The target is a chemotaxis signal transduction protein from Pseudomonadota.

Target sequence: MSGPSLDDILAERHSSLASGASQAGEVVDVDEPVVKLVIFTLADQTFALPGQQIREILAAPWVYKVPGAPAALEGVISVRGEIESVLCLRNLLQLPATNPEKMAVLLTRGARLQTGLRVDEVIDLCDQPESALQPAPDTLPDNLRPYVRHLTRLGERGVSLLDLDSLLAAYSKNVAHKAA

Starting binder sequence: DEEIEILLAAILVLIQFAEEFGDEEFLEYAERYFDEIRPYIENDDERIKEQYEKAKELFEDLKRRFRRRR

In silico complex, binder last:
Amino acid sequence: MSGPSLDDILAERHSSLASGASQAGEVVDVDEPVVKLVIFTLADQTFALPGQQIREILAAPWVYKVPGAPAALEGVISVRGEIESVLCLRNLLQLPATNPEKMAVLLTRGARLQTGLRVDEVIDLCDQPESALQPAPDTLPDNLRPYVRHLTRLGERGVSLLDLDSLLAAYSKNVAHKAA
Amino acid sequence: DEEIEILLAAILVLIQFAEEFGDEEFLEYAERYFDEIRPYIENDDERIKEQYEKAKELFEDLKRRFRRRR
């Protein structure tokens, strides 16, 4: 890959800011476990995936729609000559439709499946201490409860950390497939 | 033909989904796309014909594997 990805650019800026802000605002143990998060929106809600599950972030790629596709399979894209599927994450989570002016596709690597996930907008890439991740409450709506194990915050925003592998496994059992 | 290439790409994705999720329903979708493009494949260029035959081989191989698992 000859050019920097969006993740590389944002990681460089985030590392520079974190170095200054962390040392100025609180004691940071360099050995404290952190998780890098890719933070994005779906239907006015804010979610995250661990950055280690994200191969690449594509800004507004051209998705070739496939007529009559199974639920949530929005279509396919070609990335450097290789075909990637694109699943609509909003649809998988049974969230209301929106018409965002921006969209992105997160190329992911799950335990068993590599696929693109369409999201509305990527809004930040940041490191969070593992201690900042709180268990998700049992009172989450049924469409989110199986897939959100932890919550965290980005400023004033509540952020729901998605369990990618649980989500993709449920797709195979037709939960998201039938909801489309 | 661009539409045929898109449907072939979708077939390959559906075969991958069937294998990785263990769900034959994805092969039913793939079969419908094969049926849609089959009448046009003879008149397309050799690259498209080759892609079609490769996808067909993968599809048939996976169908056999599902039958043996049952």

All structures and changes in binding described here were computed, not measured.

The first candidate carried Phe26Ile, and its complex with the target was predicted to be far less stable. In the parent, Phe26 on the binder's second helix rested against the target's Pro70 and Tyr171. With isoleucine, the binder had no reliable placement. A short, branched side chain probably could not span those two residues as the flat ring had.

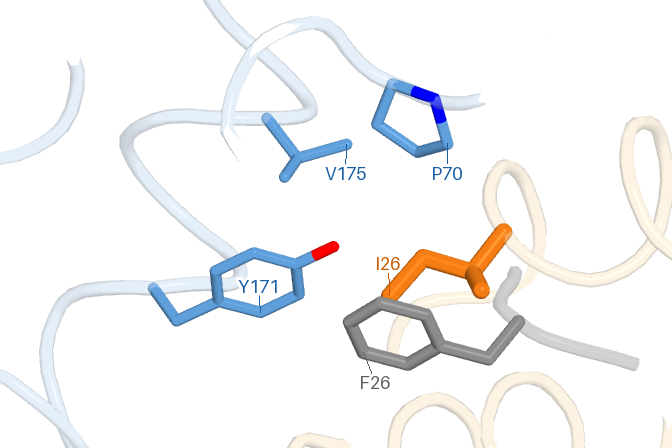
Phe26Ile near the target's Pro70, Tyr171 and Val175, with the old side chain in gray, the new one in orange and target residues in blue. In every panel, a dashed line is a polar contact in that particular model; the text follows the consensus of the predictions, so the two can differ.

Val13Tyr+Phe26Leu was likely to be very detrimental to binding. Val13, on the binder's first helix, had nestled against the target's Leu73 and Ser85. The pair put a much larger residue there while also removing the ring at position 26. No convincing complex emerged, and this candidate alone could not apportion the blame.

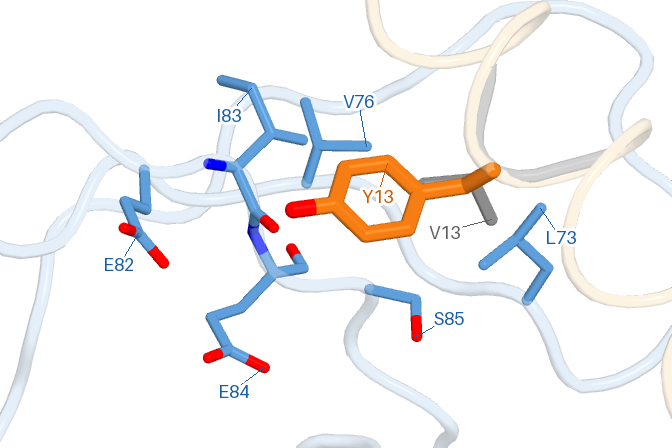
Val13Tyr, with the variant laid onto the parent's pose, near the target's Leu73, Val76, Ile83 and Ser85.

The interface with Glu25Gln+Tyr33Lys was predicted to be worse than the parent's. Both positions lie on the binder's second helix. Glu25 had only grazed the target's His177, whereas Tyr33 lay against Val66 and hydrogen bonded to the backbone of Pro67, Gly68 and Ala69. The candidate's binding mode was uncertain, and either substitution could have contributed.

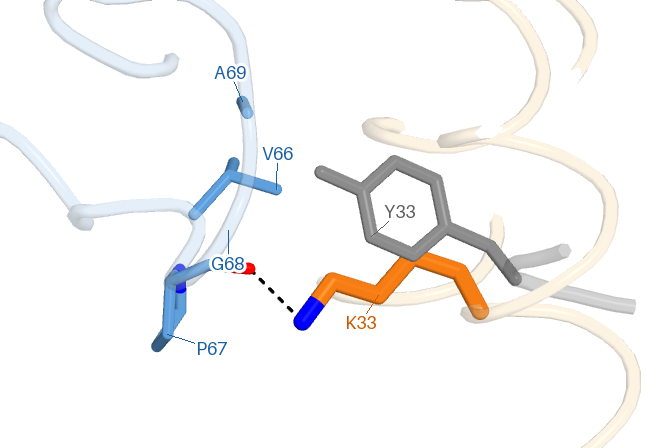
Tyr33Lys beside the target's Val66, Pro67, Gly68 and Ala69.

With Leu14Gly, the complex was expected to be much less stable. Leu14, on the binder's first helix, had covered the target's Pro70, and without it the binder found no dependable pose. Glycine offers no side chain to bury and tends to loosen helices, so it may have cost both a contact and the support for neighboring ones.

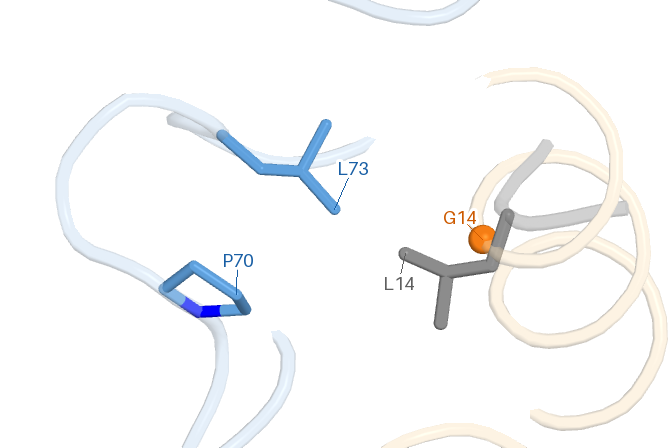
Leu14Gly near the target's Pro70 and Leu73.

Asp23Phe was predicted to harm binding severely. Asp23 sat in the loop between the binder's first two helices and just brushed the target's Ser172, a contact too slight to explain the loss. The candidate could not be placed with confidence. Perhaps the ring crowded the target, or the turn needed a small polar residue to keep its shape.

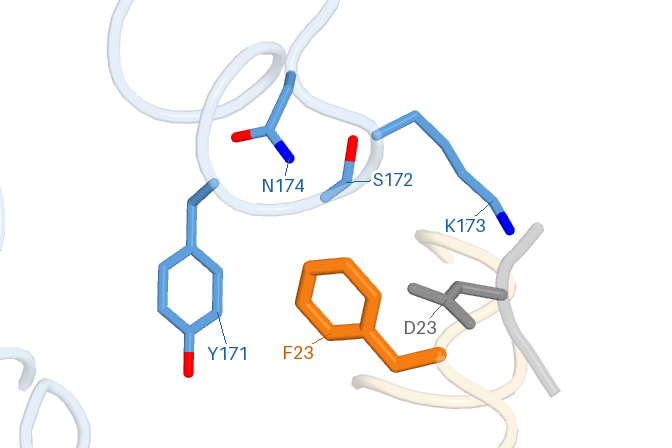
Asp23Phe beside the target's Tyr171, Ser172, Lys173 and Asn174.

Tyr33Lys on its own gave a computed interface worse than the parent's, again with no trustworthy pose. This substitution was therefore enough for a setback without Glu25Gln. Lysine can donate hydrogen bonds, but its flexible, charged chain was apparently a poor replacement for a rigid ring that both covered the target's Val66 and held a hydroxyl against the adjoining backbone.

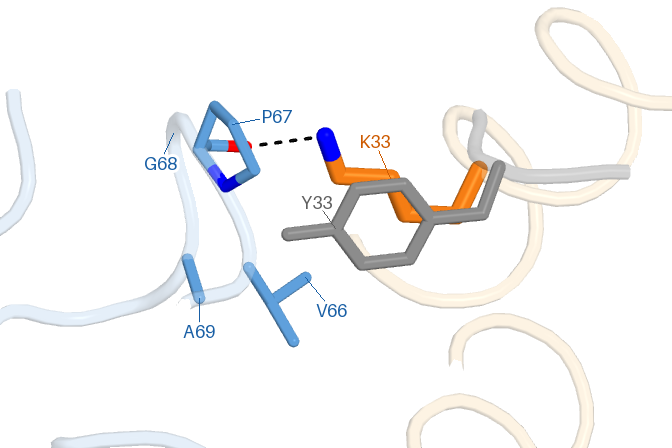
Tyr33Lys with the target's loop from Val66 to Ala69.

Ile6Phe left the complex about as stable as before in the prediction. Ile6, early in the binder's first helix, had leaned on the target's Tyr64. Phenylalanine kept that contact and reached Trp62 as well. The spot evidently had room for a ring, but touching more of the target brought no clear gain.

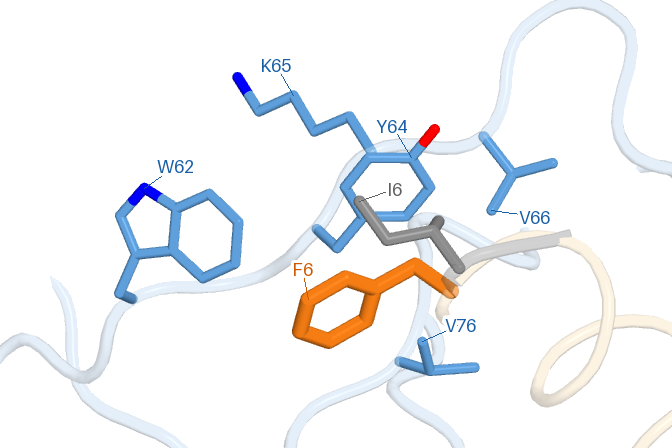
Ile6Phe near the target's Trp62, Tyr64 and Val66.

Phe17Tyr was likely neutral for binding. Phe17, on the binder's first helix, had been surrounded by the target's Leu73, Ser85, Leu87, Leu113 and Tyr171. Tyrosine kept the last three as packing partners, lost Leu73 and formed a hydrogen bond to Ser85. The new bond may have roughly offset the lost contact and the cost of taking a hydroxyl out of water.

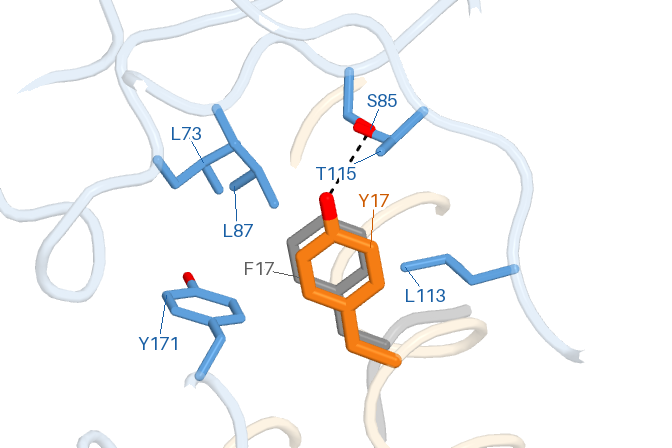
Phe17Tyr among the target's Leu73, Ser85, Leu87, Leu113 and Tyr171.

The modelled interface for Val13Tyr alone was far worse than the parent's. Valine's fit against the target's Leu73 and Ser85 gave way to no credible binding mode, which suggested that the space was too tight for tyrosine. This substitution could account for the earlier result with Val13Tyr+Phe26Leu, leaving the effect of Phe26Leu unknown.

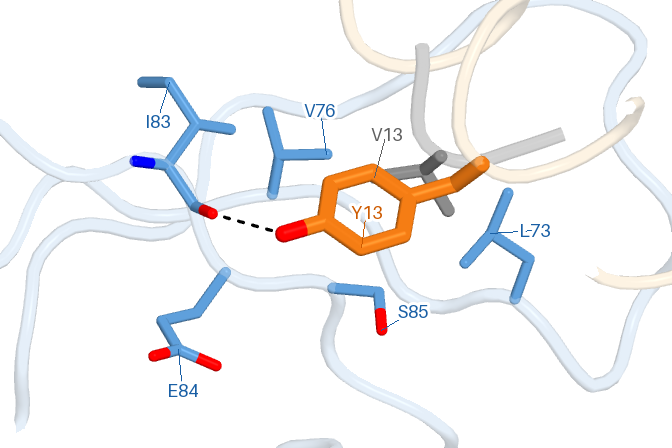
Val13Tyr near the target's Leu73, Val76, Ile83, Glu84 and Ser85.

With Gln16Arg+Glu20Lys, both on the binder's first helix, the complex was predicted to be more stable. Gln16 had touched the target's Leu113, and arginine kept that contact while adding a hydrogen bond to the backbone of Ile83. Lys20 preserved the backbone hydrogen bond that Glu20 had made with the target's Arg112, and also lay along Arg112 and Leu113. Both new side chains have long carbon stems that can cover nonpolar surface while their charged tips stay exposed. That may explain the gain, though neither was tested separately. This candidate became the parent.

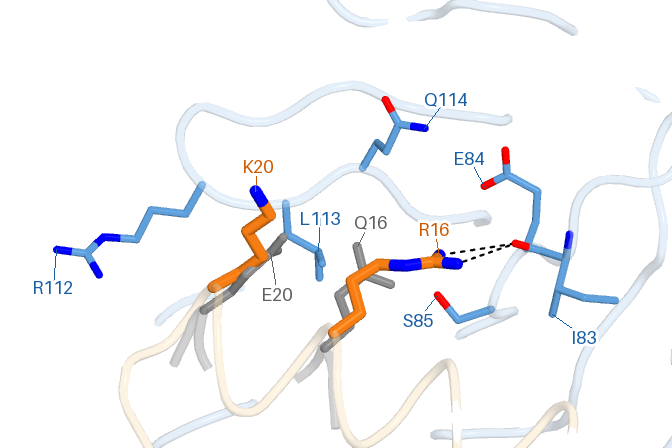
Gln16Arg+Glu20Lys near the target's Ile83, Ser85, Arg112 and Leu113.

Ile6Val was expected to make little difference to binding. The smaller valine still reached the target's Tyr64. With three nonpolar side chains faring alike, the binder's position 6 appeared tolerant of size, and the parent kept its isoleucine.

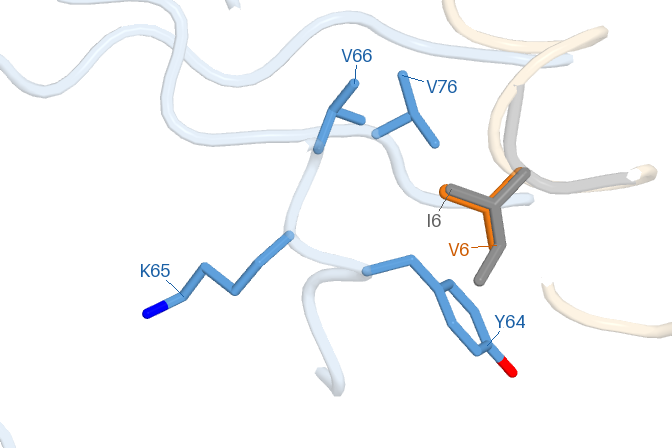
Ile6Val near the target's Tyr64, Lys65 and Val66.

Phe21Leu gave a better predicted interface than the parent's. At the end of the binder's first helix, Phe21 had contacted the target's Leu113, Leu168, Tyr171 and Ser172. Leucine retained only Leu113 and Ser172, while the binder's Phe17 settled back against the target's Leu73. Lost contacts do not explain an improvement, but the smaller side chain may have let the helix sit more comfortably. Phe21Leu was carried forward in the new parent.

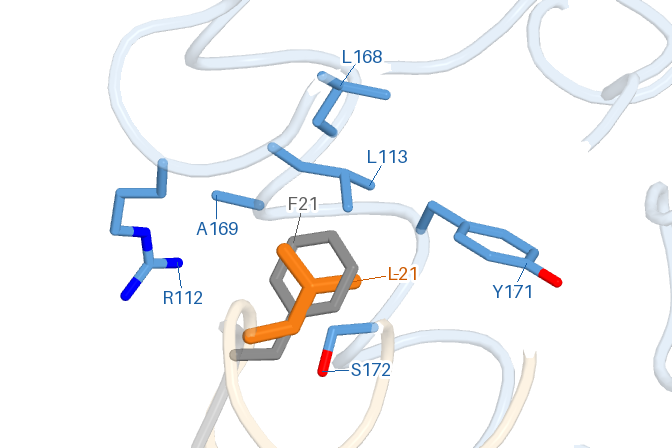
Phe21Leu among the target's Leu113, Leu168, Tyr171 and Ser172.

Once the binder acquired Tyr33Asp, the computed complex was less stable. Tyrosine had been covering the target's Val66 and hydrogen bonding to the backbone of Pro67 and Ala69, whereas aspartate made no lasting contact. Since both a positive and a negative replacement had lost ground, the likely cause was the missing ring and hydroxyl, whichever charge took their place.

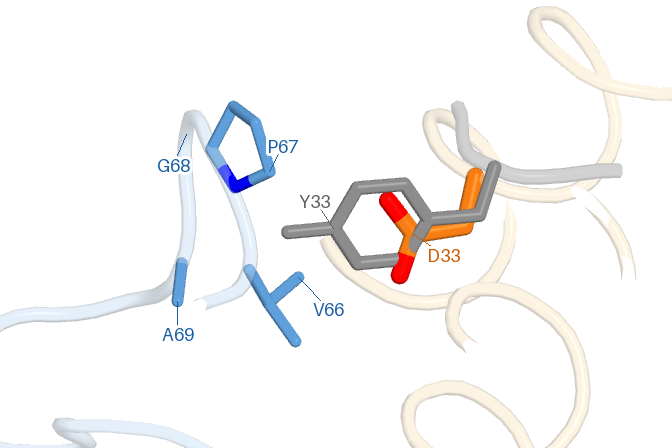
Tyr33Asp beside the target's Val66, Pro67, Gly68 and Ala69.

Phe17Gln was predicted to benefit binding. Glutamine gave up the ring's contacts with the target's Leu73 and Leu87, stayed against Leu113 and Tyr171, and hydrogen bonded to both Ser85 and Tyr171. Its amide could apparently satisfy two hydroxyls in this otherwise oily pocket, where tyrosine, in an earlier parent, had engaged only Ser85.

The surroundings shifted too. The binder's Val13 traded the target's Leu73 for Val76, Leu21 picked up Tyr171, Tyr29 gained Val175, and Phe26 lost Pro70. Some of the benefit may have come from this resettling. The candidate became the parent.

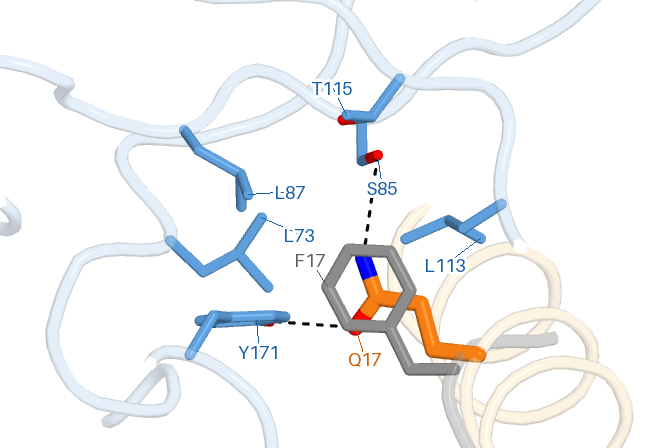
Phe17Gln among the target's Leu73, Ser85, Leu87, Leu113 and Tyr171.

The interface with Phe59Tyr was predicted to be about equal to the parent's. Position 59 lies on the binder's third helix, and neither ring made a persistent contact with the target. The added hydroxyl presumably had nothing to offer the interface, and the substitution was not kept.

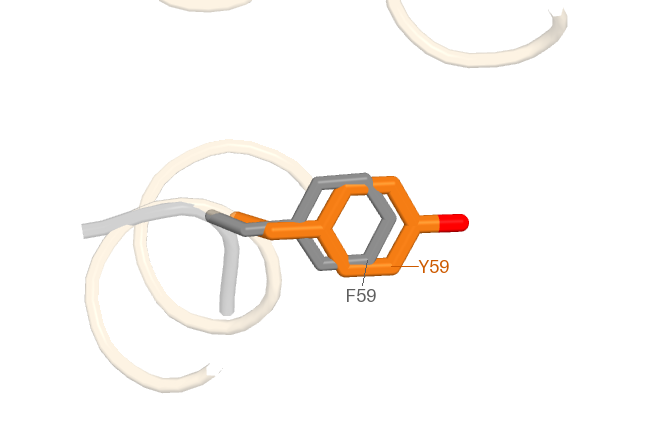
Phe59Tyr, with no target residue close enough to be drawn.

The best design overall combined Gln16Arg+Glu20Lys, Phe21Leu and Phe17Gln. It had a confidently modelled interface and was predicted to bind far better than the starting binder.

Final binder sequence: DEEIEILLAAILVLIRQAEKLGDEEFLEYAERYFDEIRPYIENDDERIKEQYEKAKELFEDLKRRFRRRR

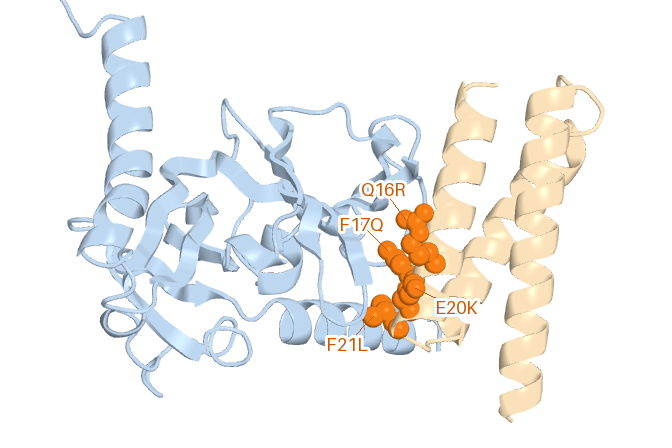
The whole final complex, with the target in pale blue, the binder in pale orange and the side chains that differ from the start as orange spheres.

For this target, the predictions favored a first helix that mixed close nonpolar packing with well-placed polar groups. On the binder, that meant a compact valine at 13 against the target's Val76 and Ser85, leucine at 14 over Pro70, and glutamine at 17 bonding to Ser85 and Tyr171. Arginine at 16 and lysine at 20 were favored as a pair, meeting the target's Ile83 backbone and its Arg112 and Leu113. Leucine was preferred to phenylalanine at 21, beside the target's Leu113, Tyr171 and Ser172, while position 6 accepted small or large nonpolar residues against Tyr64.

Beyond that helix, the predictions favored keeping the binder's Asp23, which ended up hydrogen bonded to the target's Ser172, along with two aromatic anchors: Phe26 against the target's Tyr171, Ser172 and Val175, and Tyr33 on the loop from Val66 to Ala69. They argued against bulky rings at binder positions 13 and 23, glycine at 14, isoleucine at 26, and a charged residue in place of the tyrosine at 33.